Interviewer: One arginine stands out on this target, held by two aspartates of the starting antibody. The target is arginine--tRNA ligase from an Anaerolineales bacterium, possibly a single domain: MQYGHARIASIFRKAQEEGAALEGGDVSLLTHPSEITLVREMLRLREIVAHAAENLAPHYLTYYAQDLATAFHAFYRDCRVVSEDAALTAARLKLVKAAQITLANTLRLMGMSAPERM

The starting Fv is: VH: QVQLPESGPRLVKPSETLSLTCSVSGESISNSKYIWTWIRQHPGKGLEWIGNIYYNGITSYSPSLKTRLTISIDTSKNQFYLRLNSATAADTAVYYCARDQGFFSLLLPFGDEIDVWGQGTTVTVSS VL: DIVMTQSPLSLPVTPGEPASISCRSSQSLLGLEGDMELDWYLQKPGQSPQLLIYLASNRFSGVPDRFSGSGSGTYFTLKISRVEAEDVGVYYCMQSRFSPDTFGQGTKVEIK

Modelled complex:
């Protein structure tokens, strides 16, 4: 079973248990190539929605969800989200939260046009 | 059945570039379920993960090789590639391409499941 | 990098008897959902490695049920309940919790 939403919630719970700051992350600290790639993928959602609507092609959202999940997987493997660097941890938790929101929005849009096949 | 034959020069001179091709058959390299991986095995030693590439060109590299390493993919040829610049004798190894069973529905697979391996090709770096 | 340490490095066995191989990681391999990101591979003589066990305890498709994996945190075990002649080769553990993926040194299993 695979849910990024459940995994993301576990990351925030672990961070709170270790006393990490959950607010005020400085995203300018996110300089790793995998972090940058993930941010760029999240920014594509608006364009993808427009293309899917214009072309009556809801499967574009399915492809986008796969691309977004791929970028998150690479980031999660290459970067420690919770670490001894409190400033970087806060920044990475902010990135994780943004990715969670973007993926949730993508899945809701897929449910409106092609429910639950993914 | 999926097969992953490796090909490329088997003898490389020091300081030159080690270049290998993995030709994927029986499966599309564009399948987003999978991650395409290079692993090597040094003479008389164990296995070393080199890096991988996703269907969309995202890469992840071993830190010890990162400055010399390029992995690339060509979906039209159903191939992915290894380039390792500035070869030294320490790069002498059997090189495997491999398939990591990557994405399963919705979000992230946990861990790597390297479920298909090529037969391996020996590359010797020698003057 | 996570160091993976296998024991023993050489394991002579008699067919029909059990065998056990351990693998220790320098850091916990526990994922946030309780998953253990550790695999076992077998490289038979003259062959490429093949996947036996993933996520510490799941047998890969086609792997006989005489193979089992267990463990958590930093200590993992592969067991063969009744060794067969075809089980000879080098066994590797691999962690994939932290990049780069790293392998143990290998355990050579051979018939006495």
């Amino acid at each position: 079973m695979q849910y990024g939403h459940a995994r993301i919630a576990s990351i925030f719970r672990k961070a709170q248990e270790e006393g990490a700051a959950l607010e005020g992350g400085d995203v300018s600290l996110l300089t790793h190539p995998s972090e940058i790639t993930l941010v760029r993928e999240m920014l594509r959602l608006r364009e993808i929605v427009a293309h899917a609507a214009e072309n009556l092609a809801p499967h574009y959202l399915t492809y986008y969800a796969q691309d977004l999940a791929t970028a998150f997987h690479a980031f999660y493997r290459d970067c420690r989200v919770v670490s001894e660097d409190a400033a970087l941890t806060a920044a990475r938790l902010k990135l994780v939260k943004a990715a969670q929101i973007t993926l949730a929005n993508t899945l809701r849009l897929m449910g409106m046009s092609a429910p639950e096949r993914m | 059945q999926v097969q992953l034959p490796e090909s490329g020069p088997r003898l490389v001179k020091p300081s030159e570039t080690l270049s290998l091709t993995c030709s994927v058959s029986g499966e599309s390299i564009s399948n987003s379920k999978y991650i395409w991986t290079w692993i090597r095995q040094h003479p008389g030693k164990g296995l070393e993960w080199i890096g991988n590439i996703y269907y969309n060109g995202i890469t992840s590299y071993s830190p010890s090789l990162k400055t010399r390493l390029t992995i690339s993919i060509d979906t039209s040829k159903n191939q992915f590639y290894l380039r390792l610049n500035s070869a030294t004798a320490a790069d002498t190894a059997v090189y495997y391409c491999a398939r990591d069973q990557g994405f399963f529905s919705l979000l992230l697979p946990f861990g790597d499941e390297i479920d298909v391996w090529g037969q391996g090709t020996t590359v010797t770096v020698s003057s | 990098d996570i160091v993976m340490t296998q024991s023993p490095l050489s394991l002579p066995v008699t067919p029909g008897e059990p065998a056990s191989i351990s693998c220790r990681s320098s850091q916990s391999l526990l994922g946030l959902e309780g998953d253990m990101e550790l695999d076992w591979y077998l490289q038979k003589p003259g062959q490429s490695p093949q996947l036996l066990i993933y996520l510490a305890s799941n047998r890969f498709s086609g792997v006989p049920d005489r193979f089992s994996g267990s463990g958590s945190g930093t200590y993992f075990t592969l067991k063969i309940s009744r060794v067969e002649a075809e089980d000879v080769g080098v066994y590797y553990c691999m962690q994939s919790r932290f990049s780069p993926d790293t392998f143990g040194q290998g355990t050579k299993v051979e018939i006495k």

How should I read the results?

Designer: Every structure and binding effect here is computed, and none is measured. Antibody residues carry H: or L: for the heavy or light chain, while target residues, like that arginine, Arg77, have no prefix. Numbering is sequential along each chain. Each candidate is compared with the parent sequence, the best design so far.

Interviewer: What happens with H:Y55P + H:F104Y?

Designer: Predicted affinity is lower, and no reliable pose emerges. In CDR-H2, H:Tyr55 hydrogen-bonds to Gln66 and Asp67 and rests against Thr70, whereas H:Phe104 in CDR-H3 has no consistent partner. Proline may distort its loop, but either mutation could be responsible.

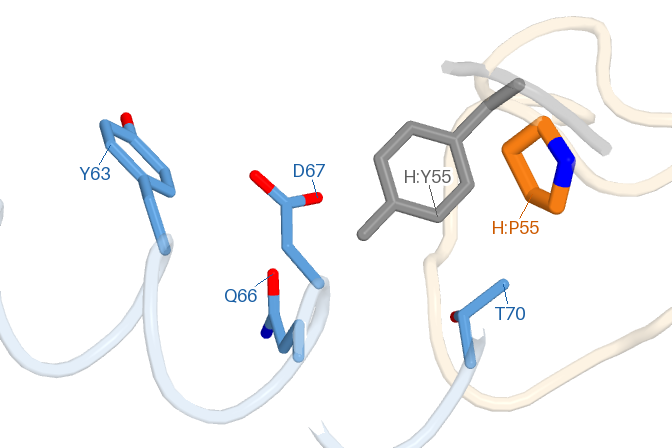
H:Y55P near Gln66, Asp67 and Thr70, with the old side chain gray, the new one orange and target residues blue. Throughout, dashed lines are the polar contacts of just the one model drawn; the description keeps to bonds found in a majority of the models.

Interviewer: And L:R97K, in CDR-L3?

Designer: It scores about level with the parent sequence, which stays. Arginine only grazes Tyr76, and lysine keeps the charge without a lasting contact, so little seems at stake.

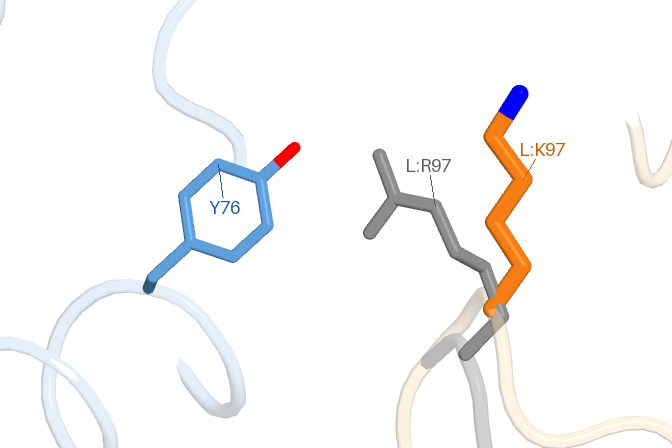
L:R97K beside Tyr76.

Interviewer: What about L:S99T, in the same loop?

Designer: Predicted affinity is higher, and this becomes the parent sequence. Threonine keeps serine's backbone hydrogen bond with Arg77, adds hydrogen bonds to Arg77 and Asp78, and fits against Asp78. Its extra methyl probably helps seat the hydroxyl. Nearby, L:Arg97 gains a bond to Tyr76's backbone.

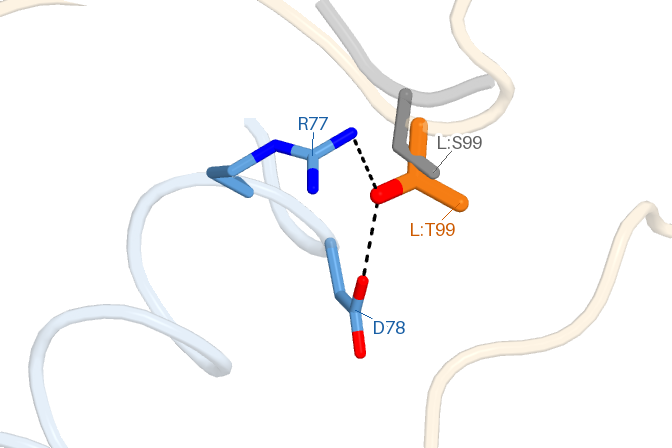
L:S99T with Arg77 and Asp78.

Interviewer: How does H:L106N fare, in CDR-H3?

Designer: Predicted affinity is essentially unchanged, so leucine stays. It lies against Leu103, while asparagine merely brushes Tyr3, Gly4 and Arg7. That hydrophobic contact appears dispensable.

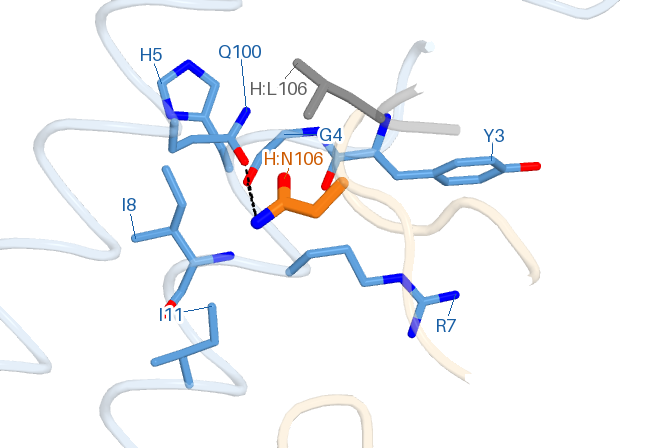
H:L106N near Tyr3, Gly4 and Arg7, with the old binder overlaid on the new pose.

Interviewer: And H:Y55T + H:P109D?

Designer: This candidate roughly ties and is set aside. Threonine loses the tyrosine's contacts, and H:Asp109 touches Tyr3 where proline's backbone bonded to Arg7. The pose shifts: H:Asp112 loses its Arg77 salt bridge, but new contacts, including a hydrogen bond from H:Asn56 to Asp67, may compensate.

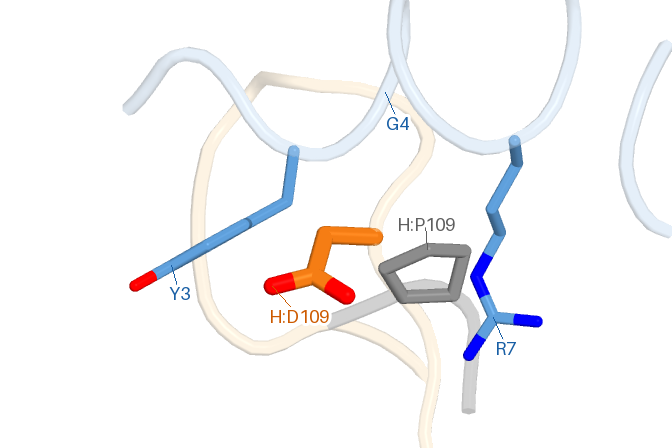
H:P109D near Tyr3, Gly4 and Arg7.

Interviewer: What does L:T99A do?

Designer: It scores below the parent sequence. Alanine keeps the backbone bond with Arg77 and sits against that residue, but threonine's additional hydrogen bonds vanish, as does the bond from L:Arg97 to Tyr76's backbone. That suggests the hydroxyl matters.

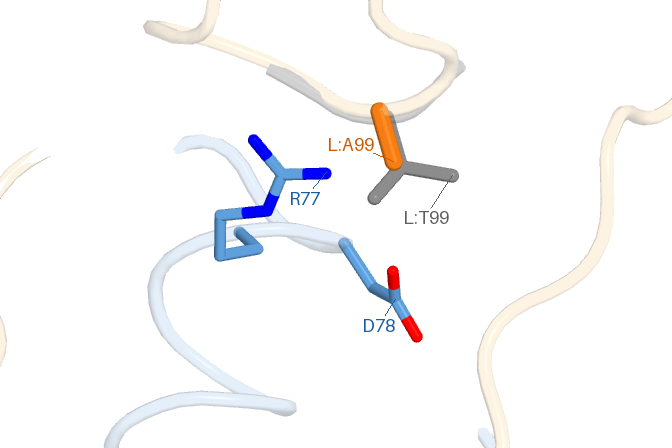
L:T99A with Arg77 and Asp78.

Interviewer: How about H:S32G + L:L32H, in each chain's first CDR?

Designer: Predicted affinity is far lower, with no dependable pose. H:Ser32 scarcely reaches Gln66, but L:Leu32 nestles against Ile11 and Tyr76 and bonds to Ser10 through its backbone. Polar histidine may suit that patch poorly, though glycine could also loosen its own loop.

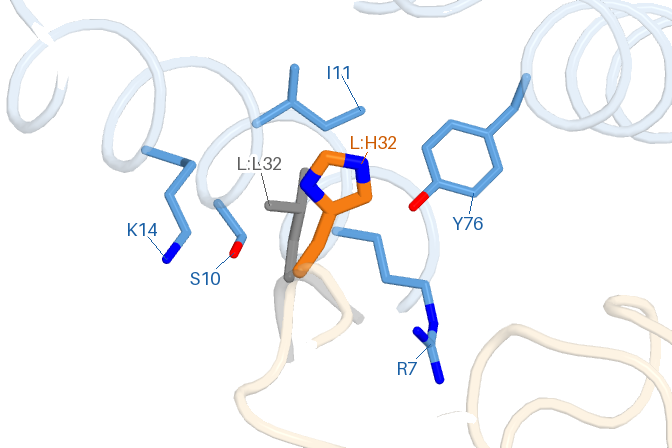
L:L32H near Ser10, Ile11 and Tyr76.

Interviewer: And L:T99D?

Designer: It scores far below the parent sequence, and the complex cannot be modelled confidently. Threonine hydrogen-bonds to Asp78, so aspartate would plausibly bring two negative charges together, despite Arg77 next door.

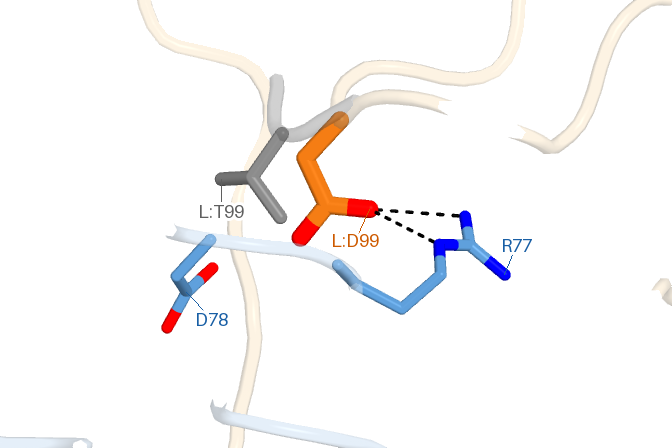
L:T99D with Arg77 and Asp78.

Interviewer: What comes of H:D112S + L:R97I?

Designer: Predicted affinity is higher, and both mutations carry forward. The contacts don't explain it. In CDR-H3, H:Ser112 gives up aspartate's Arg77 salt bridge and His73 hydrogen bond, while L:Ile97 loses arginine's bonds to Tyr76 and only skims Arg77. Burying fewer charges might help, but neither mutation is tested alone.

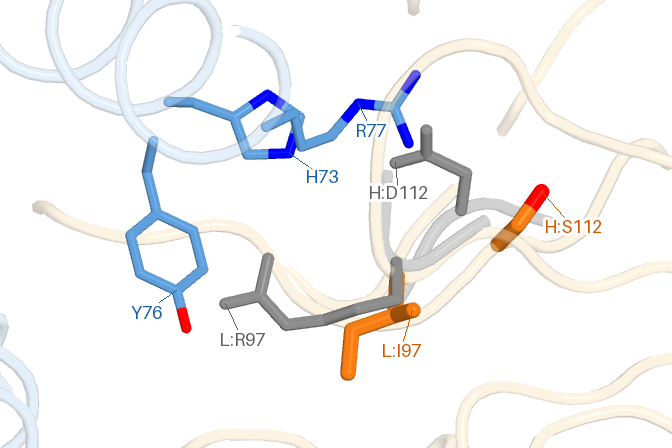
H:D112S + L:R97I around His73, Tyr76 and Arg77.

Interviewer: And L:E33F + L:F98Q?

Designer: The pair scores above the parent sequence and replaces it. In CDR-L1, L:Phe33 trades glutamate's Arg7 salt bridge for packing against Phe72 and Tyr76. In CDR-L3, L:Gln98 keeps the Arg80 contact but leaves Tyr76. The pose shifts, adding CDR-H3 contacts with Ala69 and His73 while costing some others, including one bond from L:Thr99 to Arg77. A ring plausibly suits this aromatic patch, but the credit belongs to the pair.

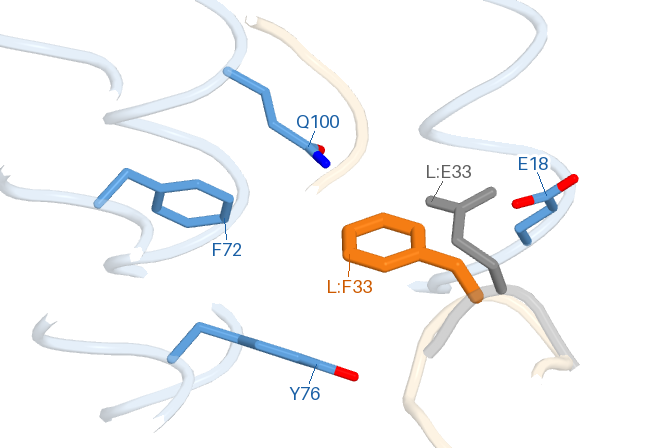
L:E33F near Phe72 and Tyr76, with the old binder overlaid on the new pose.

Interviewer: What about H:I58R + L:S96L?

Designer: Predicted affinity is lower. In CDR-H2, arginine exchanges isoleucine's Ala71 contact for one with Ala74, a hydrogen bond to Ser34 and a salt bridge with Asp78. In CDR-L3, L:Leu96 retains the backbone bond to Arg77. Heavy-chain contacts with Asp67, Ala69 and His73 disappear elsewhere, perhaps outweighing the gains.

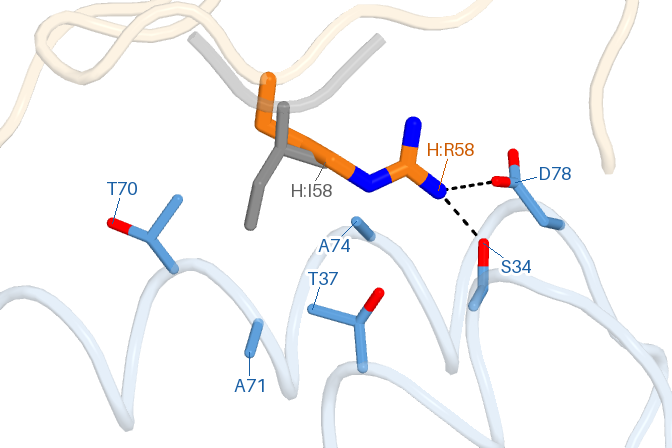
H:I58R among Ser34, Ala71, Ala74 and Asp78.

Interviewer: How does H:L107I compare?

Designer: It scores about the same and isn't kept. Leucine touches the target's Leu103 and Leu107, whereas isoleucine hardly reaches Leu103. Close packing here apparently adds little.

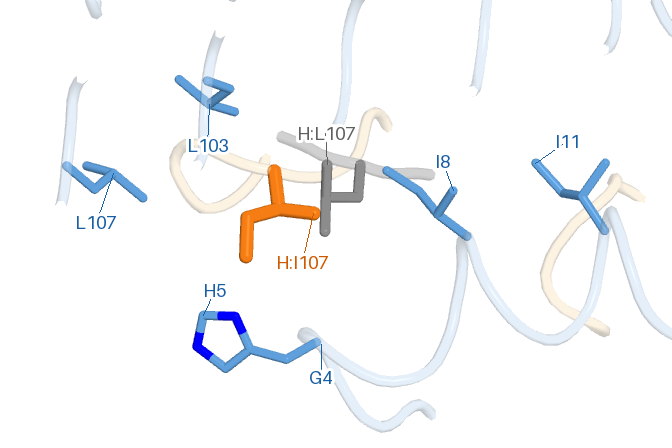
H:L107I near the target's Leu103 and Leu107.

Interviewer: And H:G102D + L:S96N?

Designer: Predicted affinity is much lower. In CDR-H3, glycine's backbone hydrogen-bonds to His73; aspartate also bonds to it and presses against it. L:Asn96 preserves the backbone bond to Arg77. However, H:Phe103 loses His73, and contacts with Asp67 and Ala69 go too. Aspartate may crowd the loop, though asparagine's share is unknown.

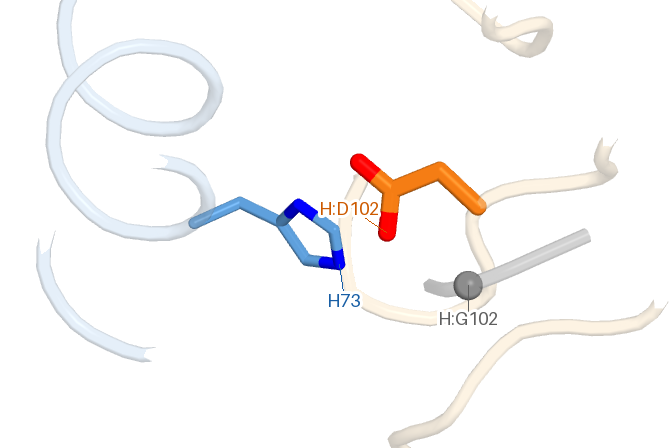
H:G102D beside His73.

Interviewer: What happens with H:I58P + H:P109D?

Designer: This candidate scores far below the parent sequence. H:Pro58 loses isoleucine's Ala71 contact, and neighboring bonds to Asp67 break. H:Pro109 now sits against Phe72, His73 and Tyr76, whereas aspartate only grazes Arg7 and His73. H:P109D is tolerated in the earlier pairing, so either proline's new aromatic surroundings matter, H:I58P does the damage, or both.

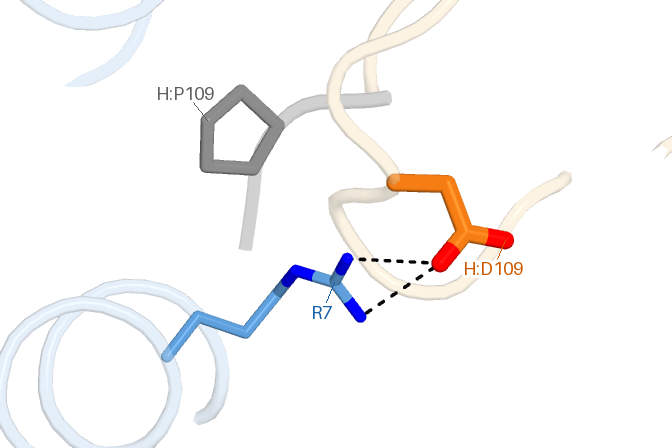
H:P109D near Arg7, with the old binder overlaid on the new pose.

Interviewer: And L:L32K?

Designer: Predicted affinity is far lower. Leucine packs against Tyr76 and Val96, with a backbone bond to Tyr76. Lysine keeps only a glancing Tyr76 contact, and heavy-chain contacts with Asp67, Ala69 and His73 are lost. This hydrophobic spot probably accommodates charge poorly.

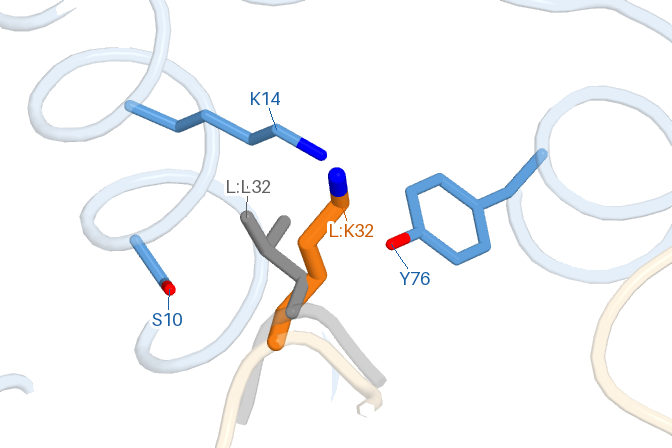
L:L32K near Ser10, Lys14 and Tyr76, with the old binder overlaid on the new pose.

Interviewer: Which design is best overall?

Designer: The one carrying H:D112S + L:E33F + L:R97I + L:F98Q + L:S99T. It scores far above the start, with a confidently predicted interface: VH: QVQLPESGPRLVKPSETLSLTCSVSGESISNSKYIWTWIRQHPGKGLEWIGNIYYNGITSYSPSLKTRLTISIDTSKNQFYLRLNSATAADTAVYYCARDQGFFSLLLPFGSEIDVWGQGTTVTVSS VL: DIVMTQSPLSLPVTPGEPASISCRSSQSLLGLFGDMELDWYLQKPGQSPQLLIYLASNRFSGVPDRFSGSGSGTYFTLKISRVEAEDVGVYYCMQSIQTPDTFGQGTKVEIK

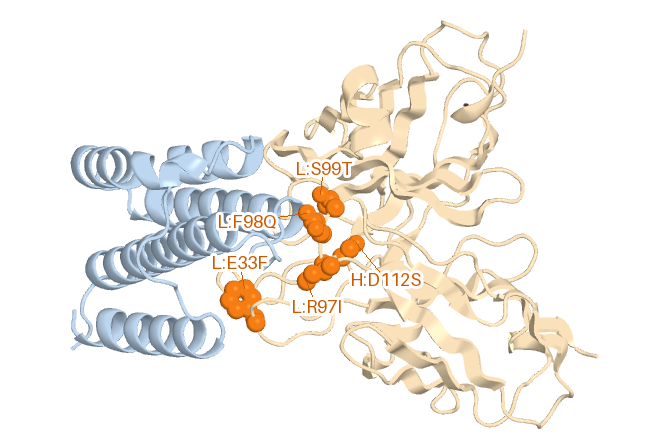
The final complex, with the target pale blue, the binder pale orange and side chains that differ from the start as orange spheres.

Interviewer: So what does this target want from a binder?

Designer: At Arg77 and Asp78, the predictions favor a small, neutral hydrogen-bonding side chain, L:Thr99, with L:Asp101 supplying a salt bridge to Arg77. Around Phe72, Tyr76 and Val96 they favor nonpolar packing, most clearly from L:Leu32 and, on paired evidence, from L:Phe33 and H:Pro109.

Along the helix from Gln66 to Ala74, the best model keeps aromatic H:Tyr54, H:Tyr55 and H:Phe103, hydrophobic H:Ile58 and tiny H:Gly102, though none is tested alone. H:Leu106 and H:Leu107 look more forgiving.

The predictions disfavor alanine or aspartate in place of L:Thr99, charge in place of L:Leu32 and, less certainly, proline in CDR-H2. A salt bridge is no guarantee of higher predicted affinity here, since two of the improvements each give one up.